# Design review: a helical minibinder against YtxC

This site on the sporulation protein YtxC asks a binder to cover aromatic and aliphatic side chains while accommodating acidic and basic groups that lie close together. A charge that suits one neighbour can easily repel the next. The starting binder has 63 residues and meets this largely helical surface with two helices. All structures and binding effects described here are computed rather than measured, and they may be mistaken.

Target sequence: MIAIHFEEERDCKQLYELLREYIERYADLGLGGKVESNGVETILLDYTNKQVSFYDSFHPLLSSVLTEHVIKTREDDWLLDIIESMFYFTDEEEQQQILMIARSILEGDRNDLPSLVPFFNRYAYIYEAFANSLEEETNFYYDPFLTFRLRDYGEMLIDCVEIAIDEYMLEQEYQNMIEDFRQYVQTKPSKYNEIYVVHDGTFSFYDQHFRKLAKDEVLFHLQEELIFEHSIELEEMVISPLVSMVPNIVHVFSDQPDHGVVVTIQAIFQERMKLYPYHHYEKKRLE

Starting binder sequence: MSSEESQKTFVAFFMQIGSLEIRIDRLEESGNGDEEQIEELKEELEEVEEELAEFIIEMAKER

The two are predicted to dock like this:
């Protein structure tokens, strides 16, 4: 028999309902057990199947359900506490933006971030902590366990928030660039009436007569104050040269409307930008 | 199948189910979650639970 003891009535009730749902789901398959609760502070679990080992079935099930409950009920609050108390972000809107980035990292949705992603398999870490503390005959104290046995998880959350803050700051810098470039194109004299941007794996520029601009011609217009992407070669830049030319109309031919460069051109030039499928370029080239 | 291999298989299924349940819950709570994404995750969860049920049935036959 396993007895789980709670300091919070809410955890006891919520975890009892979750355990009951999972046990009922698998009862017809013979993985069932008995779950009882006083609804306030204790859950009693009794594994009743003698044909399948407790450690082969019920132990993994119980460990997984406890892990799910911790993440669903505590992770956001712990992340928010770290954001506010350790890193001093007190604005609710900023806190929510950082939280959403942190959640994306923990769920494995940020493959574009540094190779620290493998360290954020937090489900497995919490699972192993529960699994190592549960035996067939156990008095389990939920709240002390969260405090003393999930230290590595707490350290993971801190590392996650640090990465999320760095990403948040980069996103703010990107938005500031968009606004600065919008102001530049609104206030500076146009050097070309129309520019055509062709995207077929790389980006090429054409003038209003549909003549391809050589890289020298593109770089001639480049304004040093508009260089944002210091880590790439000047000849590979797309956004800064385009903004420096201040076109009244930008025609973009691309089959990837979600490409980062295409989205950025749209954000800067707004209604000045027109997007076409790539095959429209092929048709126009032949004219 | 050995008891150790069986345990590892159960562990893998329950971890996958738990992770999917967390993702679904978070998207539904936001109220701004993509309904197509939520439906895809629920279909994946259903598929994993069906695979678990088949595994349990297969284990019972080996006894």
């Amino acid at each position: 028999m396993i007895a789980i003891h709670f300091e919070e009535e809410r955890d006891c009730k919520q975890l009892y309902e979750l355990l009951r749902e999972y046990i009922e789901r698998y009862a017809d398959l013979g993985l069932g057990g008995k779950v009882e609760s006083n609804g306030v502070e204790t859950i009693l679990l009794d594994y009743t199947n003698k044909q399948v080992s407790f450690y082969d079935s019920f132990h993994p099930l119980l460990s997984s359900v406890l892990t799910e409950h911790v993440i669903k009920t505590r992770e956001d609050d712990w992340l928010l506490d770290i954001i506010e108390s350790m890193f001093y972000f007190t604005d609710e809107e900023e806190q929510q933006q950082i939280l959403m980035i942190a959640r994306s990292i923990l769920e494995g949705d940020r493959n574009d971030l540094p190779s620290l992603v493998p360290f954020f398999n937090r489900y497995a870490y919490i699972y192993e902590a529960f699994a190592n503390s549960l035996e067939e005959e156990t008095n389990f104290y939920y709240d002390p366990f969260l405090t003393f046995r999930l230290r590595d998880y707490g350290e993971m959350l801190i590392d996650c928030v640090e990465i999320a803050i760095d990403e948040y700051m980069l996103e703010q810098e990107y938005q500031n660039m968009i606004e600065d470039f919008r102001q530049y194109v609104q206030t500076k004299p146009s050097k070309y009436n129309e520019i055509y941007v062709v995207h077929d794996g790389t980006f090429s520029f054409y003038d209003q007569h549909f003549r391809k601009l050589a890289k020298d011609e593109v770089l001639f217009h480049l304004q040093e104050e508009l260089i944002f992407e210091h880590s790439i070669e000047l000849e590979e830049m797309v956004i800064s040269p385009l903004v420096s030319m201040v076109p009244n109309i930008v025609h973009v031919f691309s089959d990837q409307p979600d490409h980062g460069v295409v989205v950025t051109i749209q954000a800067i030039f707004q209604e000045r930008m027109k997007l076409y499928p790539y095959h429209h370029y092929e048709k126009k080239r032949l004219e | 199948m050995s008891s150790e291999e069986s345990q590892k298989t159960f562990v893998a299924f329950f971890m996958q189910i738990g992770s999917l349940e967390i993702r679904i819950d978070r998207l539904e709570e936001s109220g701004n979650g993509d309904e197509e994404q939520i439906e895809e995750l629920k279909e994946e969860l259903e598929e994993v639970e069906e695979e678990l049920a088949e595994f349990i049935i297969e284990m019972a036959k080996e006894r």

Each design is made from, and compared with, the best one so far, called the reference. Residues of YtxC are marked as the target's; all others belong to the binder.

## Leu52Trp

Leu52Trp is predicted to be very harmful. On helix 2, leucine rests against target Tyr26. Tryptophan keeps that contact and also reaches target Leu29, but Gln7, over on helix 1, loses its hold on target Tyr55 and Asp56. The larger ring probably shifts how the binder sits, costing more than it adds locally.

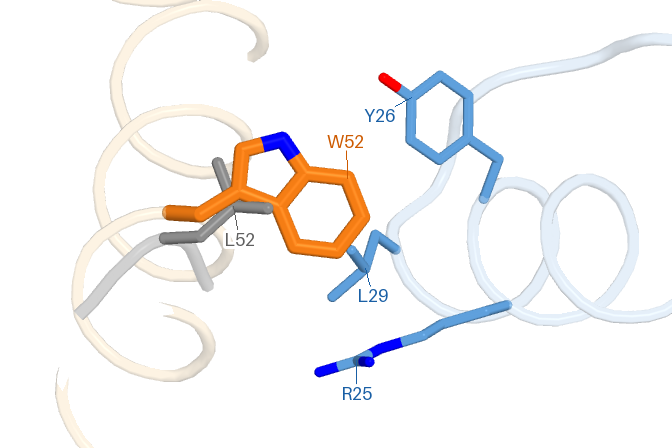
Leu52Trp beside target Arg25, Tyr26 and Leu29, with the old side chain in gray, the new one in orange and target residues in blue. In every panel, a dashed line is a polar contact in that particular model; some don't hold up in repeat predictions, and the text doesn't count them.

## Gln7Lys + Met15Glu

This pair of helix 1 replacements underperforms in silico. Gln7 hydrogen-bonds to the backbone of target Tyr55, a residue that lysine only grazes. Met15 lies across target Tyr123, Ala124 and Tyr127, whereas glutamate retains only the first. A carboxylate seems poorly suited to that largely nonpolar patch, though either replacement could account for the loss.

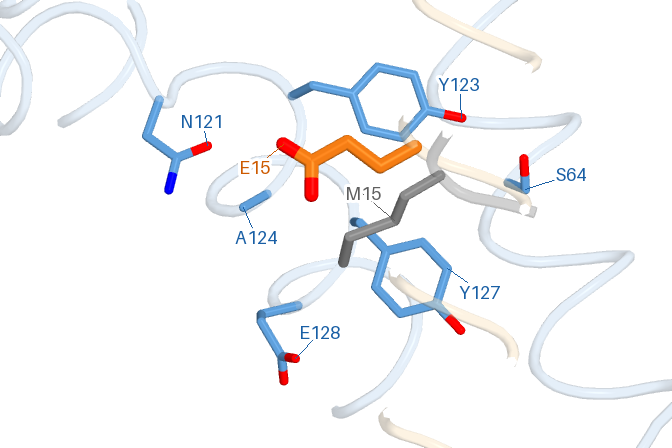
Met15Glu with target Tyr123, Ala124, Tyr127 and nearby residues.

## Phe14Ala

Phe14Ala is predicted to destabilize the complex severely. From the middle of helix 1, the phenyl ring nestles among target Tyr26, Pro60 and Leu61. With alanine, no reliable binding arrangement emerges. Since nothing else is replaced, the ring appears to be a hydrophobic anchor for which a methyl group cannot substitute.

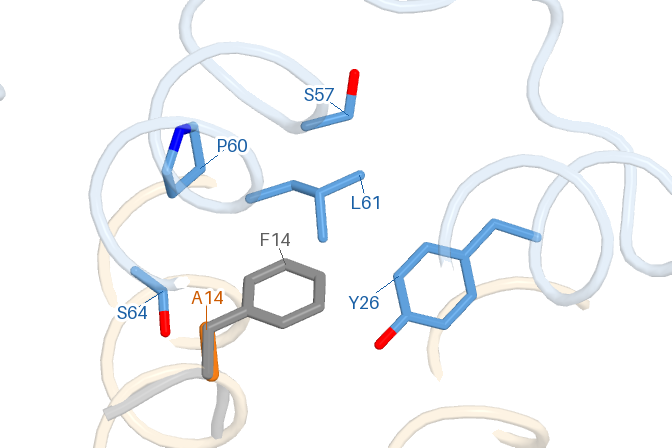
Phe14Ala among target Tyr26, Ser57, Pro60, Leu61 and Ser64.

## Ser19Asp

Aspartate at position 19 is predicted to be harmful. The helix 1 serine only brushes target Tyr123, and aspartate is similarly peripheral, approaching target Arg122 without forming a salt bridge. The contacts do not explain the loss.

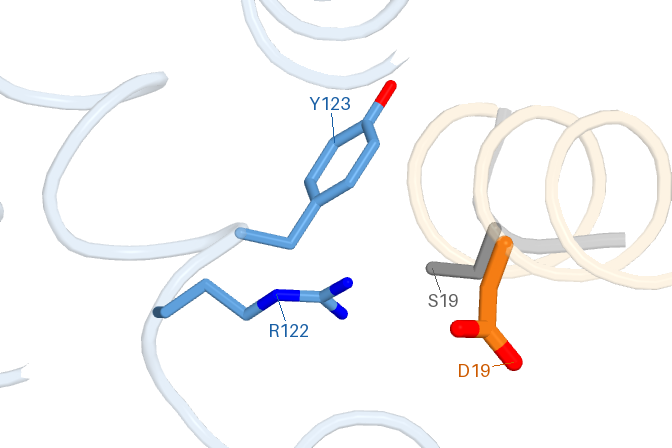
Ser19Asp near target Arg122 and Tyr123.

## Ser3Ala + Leu52Glu

Together, these replacements underperform badly in silico. Near the start of helix 1, alanine removes the hydrogen bond from Ser3 to target Asp56. Glu52 stays against target Tyr26 and adds a hydrogen bond to it, while Glu21 loses its salt bridge to target Arg25. Partly burying a charge in place of leucine may cost more than the new bond returns, but the two effects cannot be separated.

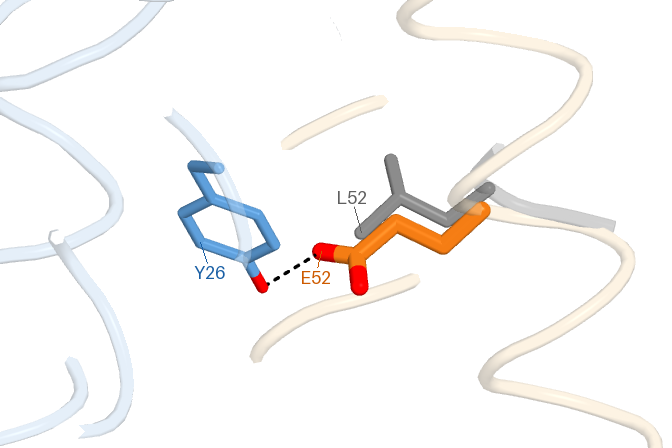
Leu52Glu next to target Tyr26.

## Arg26Asn + Glu49Met

This design is predicted to destabilize the complex. Arg26, late in helix 1, forms salt bridges with target Glu75, Asp76 and Glu107; the shorter, neutral asparagine manages only a hydrogen bond to the last. On helix 2, Met49 trades a salt bridge with target Arg25 for nonionic contact. New ion pairs appear at Glu29 and Glu46, but apparently do not make up for those removed.

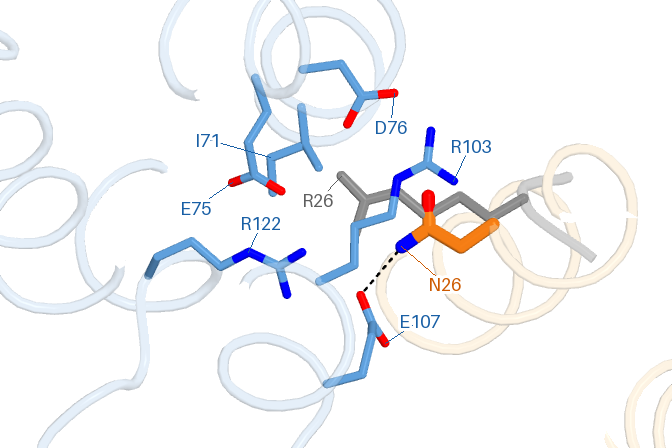
Arg26Asn with target Glu75, Asp76, Arg103, Glu107 and Arg122.

## Asp25Glu + Leu52Ala

The combination is predicted to be very harmful. In the reference, Asp25 on helix 1 leans on target Lys72, and Leu52 on target Tyr26. The altered binder cannot be placed on the target with confidence. Losing leucine's bulk is a plausible cause, consistent with the other replacements at position 52, although the longer acid at position 25 may contribute.

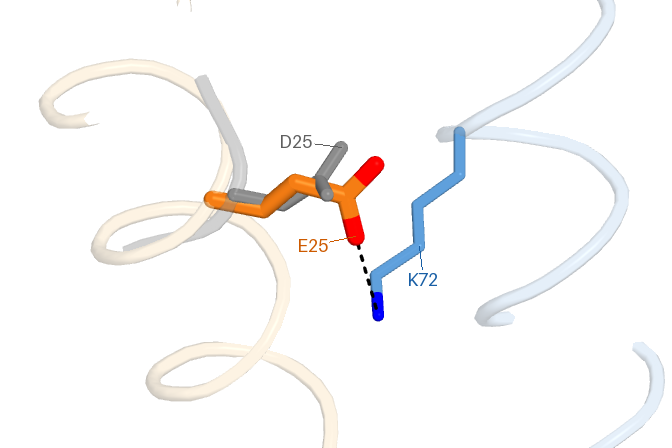
Asp25Glu beside target Lys72.

## Ser30Glu

Ser30Glu is predicted to stabilize the complex. Serine, toward the end of helix 1, has no lasting contact with the target. Glutamate extends to target Met100 and forms a salt bridge with target Arg103, with no contacts lost elsewhere. Its length and charge probably let it engage surface that serine cannot reach. This design becomes the reference, and Glu30 is carried forward.

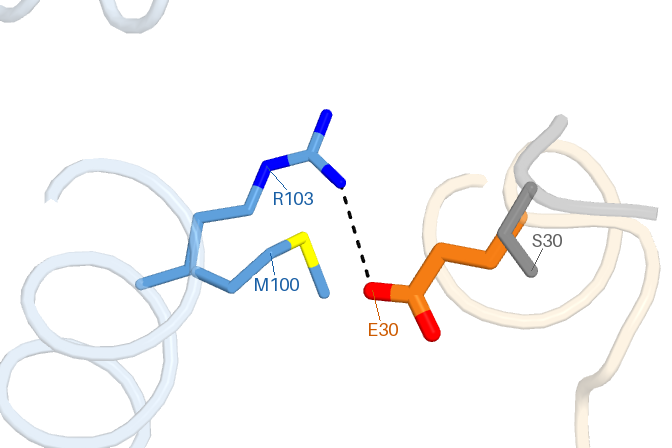
Ser30Glu with target Met100 and Arg103.

## Phe10Trp + Glu49Arg

Against the new reference, this design underperforms by a wide margin in silico. On helix 1, Trp10 gains a hydrogen bond to the backbone of target Asp56 but gives up phenylalanine's contact with target Leu31. Arg49 puts a positive charge beside target Arg25, formerly a salt-bridge partner, and Phe14 loses contact with target Tyr26. Charge repulsion and disturbed packing may both be responsible.

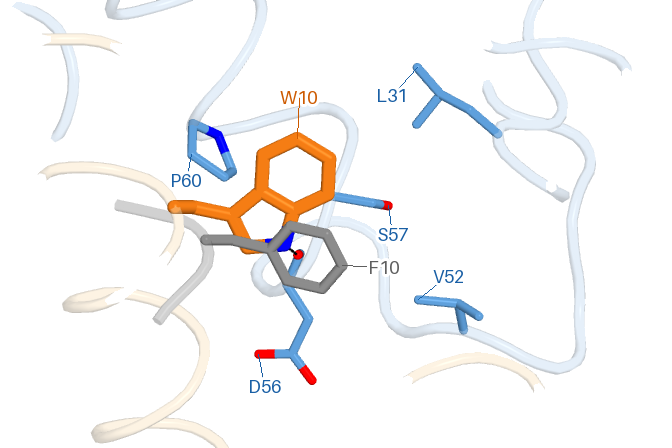
Phe10Trp among target Leu31, Val52, Asp56, Ser57 and Pro60.

## Ser3Gly + Gly18Ser

These replacements are predicted to be harmful. Gly3 cannot make serine's hydrogen bond to target Asp56, and glycine generally favors helices less. Midway along helix 1, Ser18 turns glancing contacts into closer ones with target Glu68 and Tyr123, hydrogen-bonding to the tyrosine. The loss at position 3 may outweigh these additions, but neither replacement is tested alone.

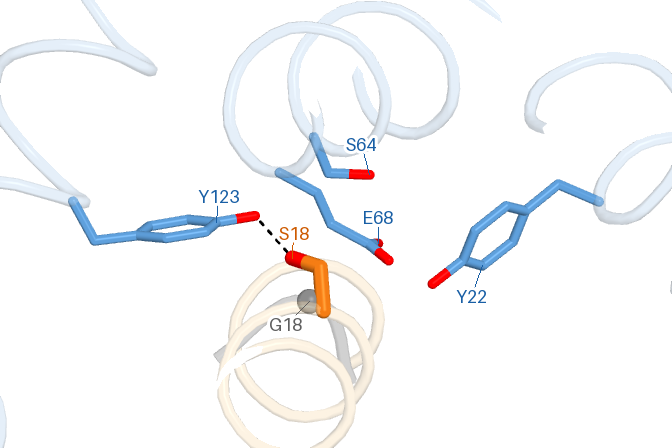
Gly18Ser near target Tyr22, Ser64, Glu68 and Tyr123.

## Ser3Asp + Met15Arg

This pair is predicted to destabilize the complex greatly. Asp3 loses serine's bond to target Asp56, as might be expected of two acids. Arg15 still lies against target Tyr123 and Tyr127 but no longer meets target Ala124. Both positions may prefer their original uncharged side chains, though their shares of the loss are unknown.

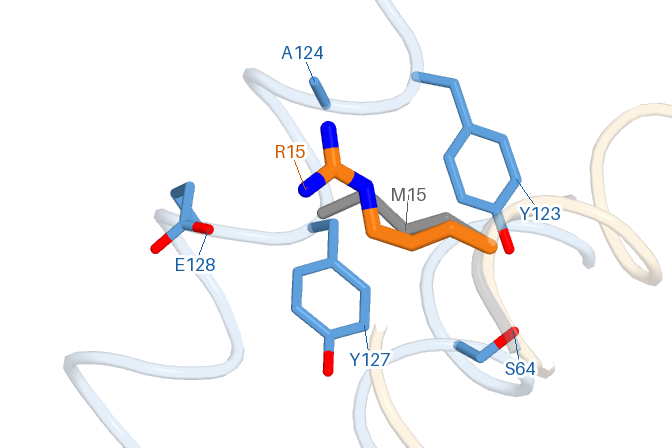
Met15Arg with target Tyr123, Ala124, Tyr127 and Glu128.

## Ile17Val + Glu21Gly

Shortening these helix 1 side chains is predicted to be very harmful. Val17 settles against target Tyr22, which isoleucine only skims in the reference. Gly21 removes a like-charge approach to target Glu68 but also the salt bridge to target Arg25, and Glu30 loses its pairing with target Arg103. Besides removing a charge, glycine may loosen the helix; a cost from valine cannot be excluded.

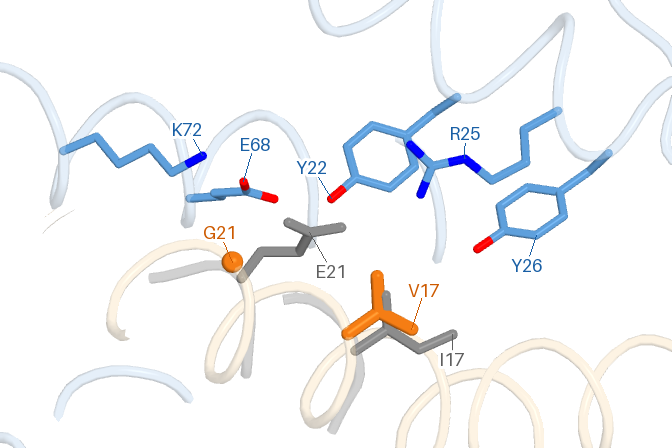
Ile17Val + Glu21Gly with target Tyr22, Arg25, Tyr26, Glu68 and Lys72.

## Ser6Ile + Gln7Arg

This design outperforms the reference in silico. Early in helix 1, Arg7 preserves glutamine's bond to the backbone of target Tyr55 and adds hydrogen bonds to the side chains of target Tyr55 and His59. Ile6, like serine, makes only marginal contact. Helix 2 gains contacts with target Tyr26, Leu29 and Gly30, while Phe10 and Phe14 give up some of theirs.

Arginine's branched hydrogen-bonding group may matter more than its charge, since lysine made none of these bonds. The gain nevertheless belongs to the pair, and both replacements join Glu30 in the reference.

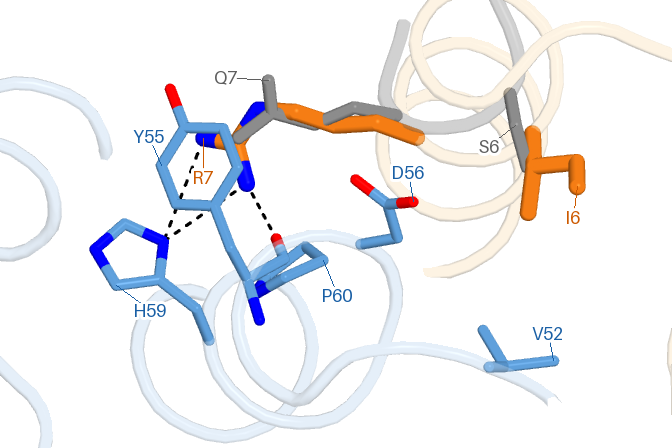
Ser6Ile + Gln7Arg beside target Val52, Tyr55, Asp56, His59 and Pro60.

## Glu54Ala

Glu54Ala is predicted to be harmless, performing about as well as the reference. Neither side chain at this helix 2 position steadily engages the target, which probably explains the indifference. The replacement is not kept.

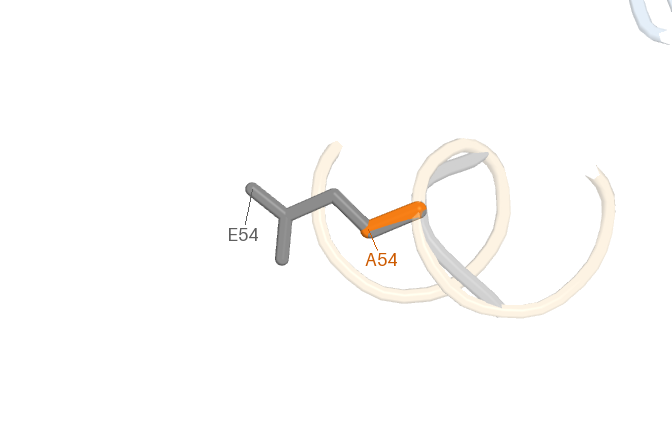
Glu54Ala, with no target residue close enough to be drawn.

## Gly18Ala + Glu29Lys

These helix 1 replacements roughly match the reference in silico. Ala18 gains contact with target Tyr123, while Met15 and Ile22 lose some of their packing. Lys29 exchanges glutamate's mixed surroundings, attraction to target Arg103 and repulsion from target Asp76, for a hydrogen bond to the backbone of target Lys72. Gains and losses may cancel, and the reference stands.

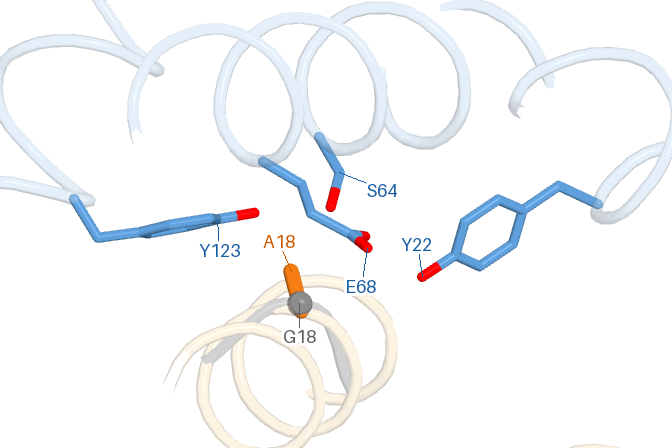
Gly18Ala near target Tyr22, Ser64, Glu68 and Tyr123.

## Ser6Ile + Gln7Arg + Ser30Glu

The best design overall carries these three replacements. It far outperforms the starting binder in silico, and its interface is modelled with confidence.

Final binder sequence: MSSEEIRKTFVAFFMQIGSLEIRIDRLEEEGNGDEEQIEELKEELEEVEEELAEFIIEMAKER

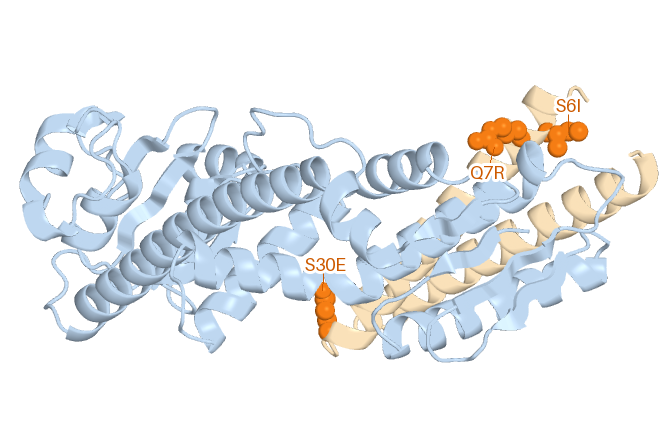
The whole final complex, with the target in pale blue, the binder in pale orange and side chains that differ from the start as orange spheres.

## What this target wants from a binder

The predictions favor a closely fitted hydrophobic centre. Phe14 is the clearest anchor, supplying an aromatic ring to target Tyr26, Pro60 and Leu61. Leucine is preferred at position 52, where tryptophan alone is predicted to be very harmful. Paired replacements suggest keeping Phe10 and Met15, while Val11, Ile22 and Ile56 add nonpolar contacts that remain untested.

Around that centre, the predictions favor polar side chains matched to their neighbours: Ser3 for target Asp56, Arg7 for target Tyr55 and His59, Arg26 for target Glu75 and Asp76, Glu30 for target Arg103, and Glu49 for target Arg25. Of these, only Glu30 is supported by an isolated replacement.

They argue against cutting Phe14 back to alanine or placing aspartate at position 19. Less directly, they disfavor charges at positions 15 and 52, alanine at 52, a positive charge at 49, and glycine at 3 or 21. An added hydrogen bond or a larger ring is not enough by itself; the best-supported move is to reach a new partner from an unused position while preserving the central packing.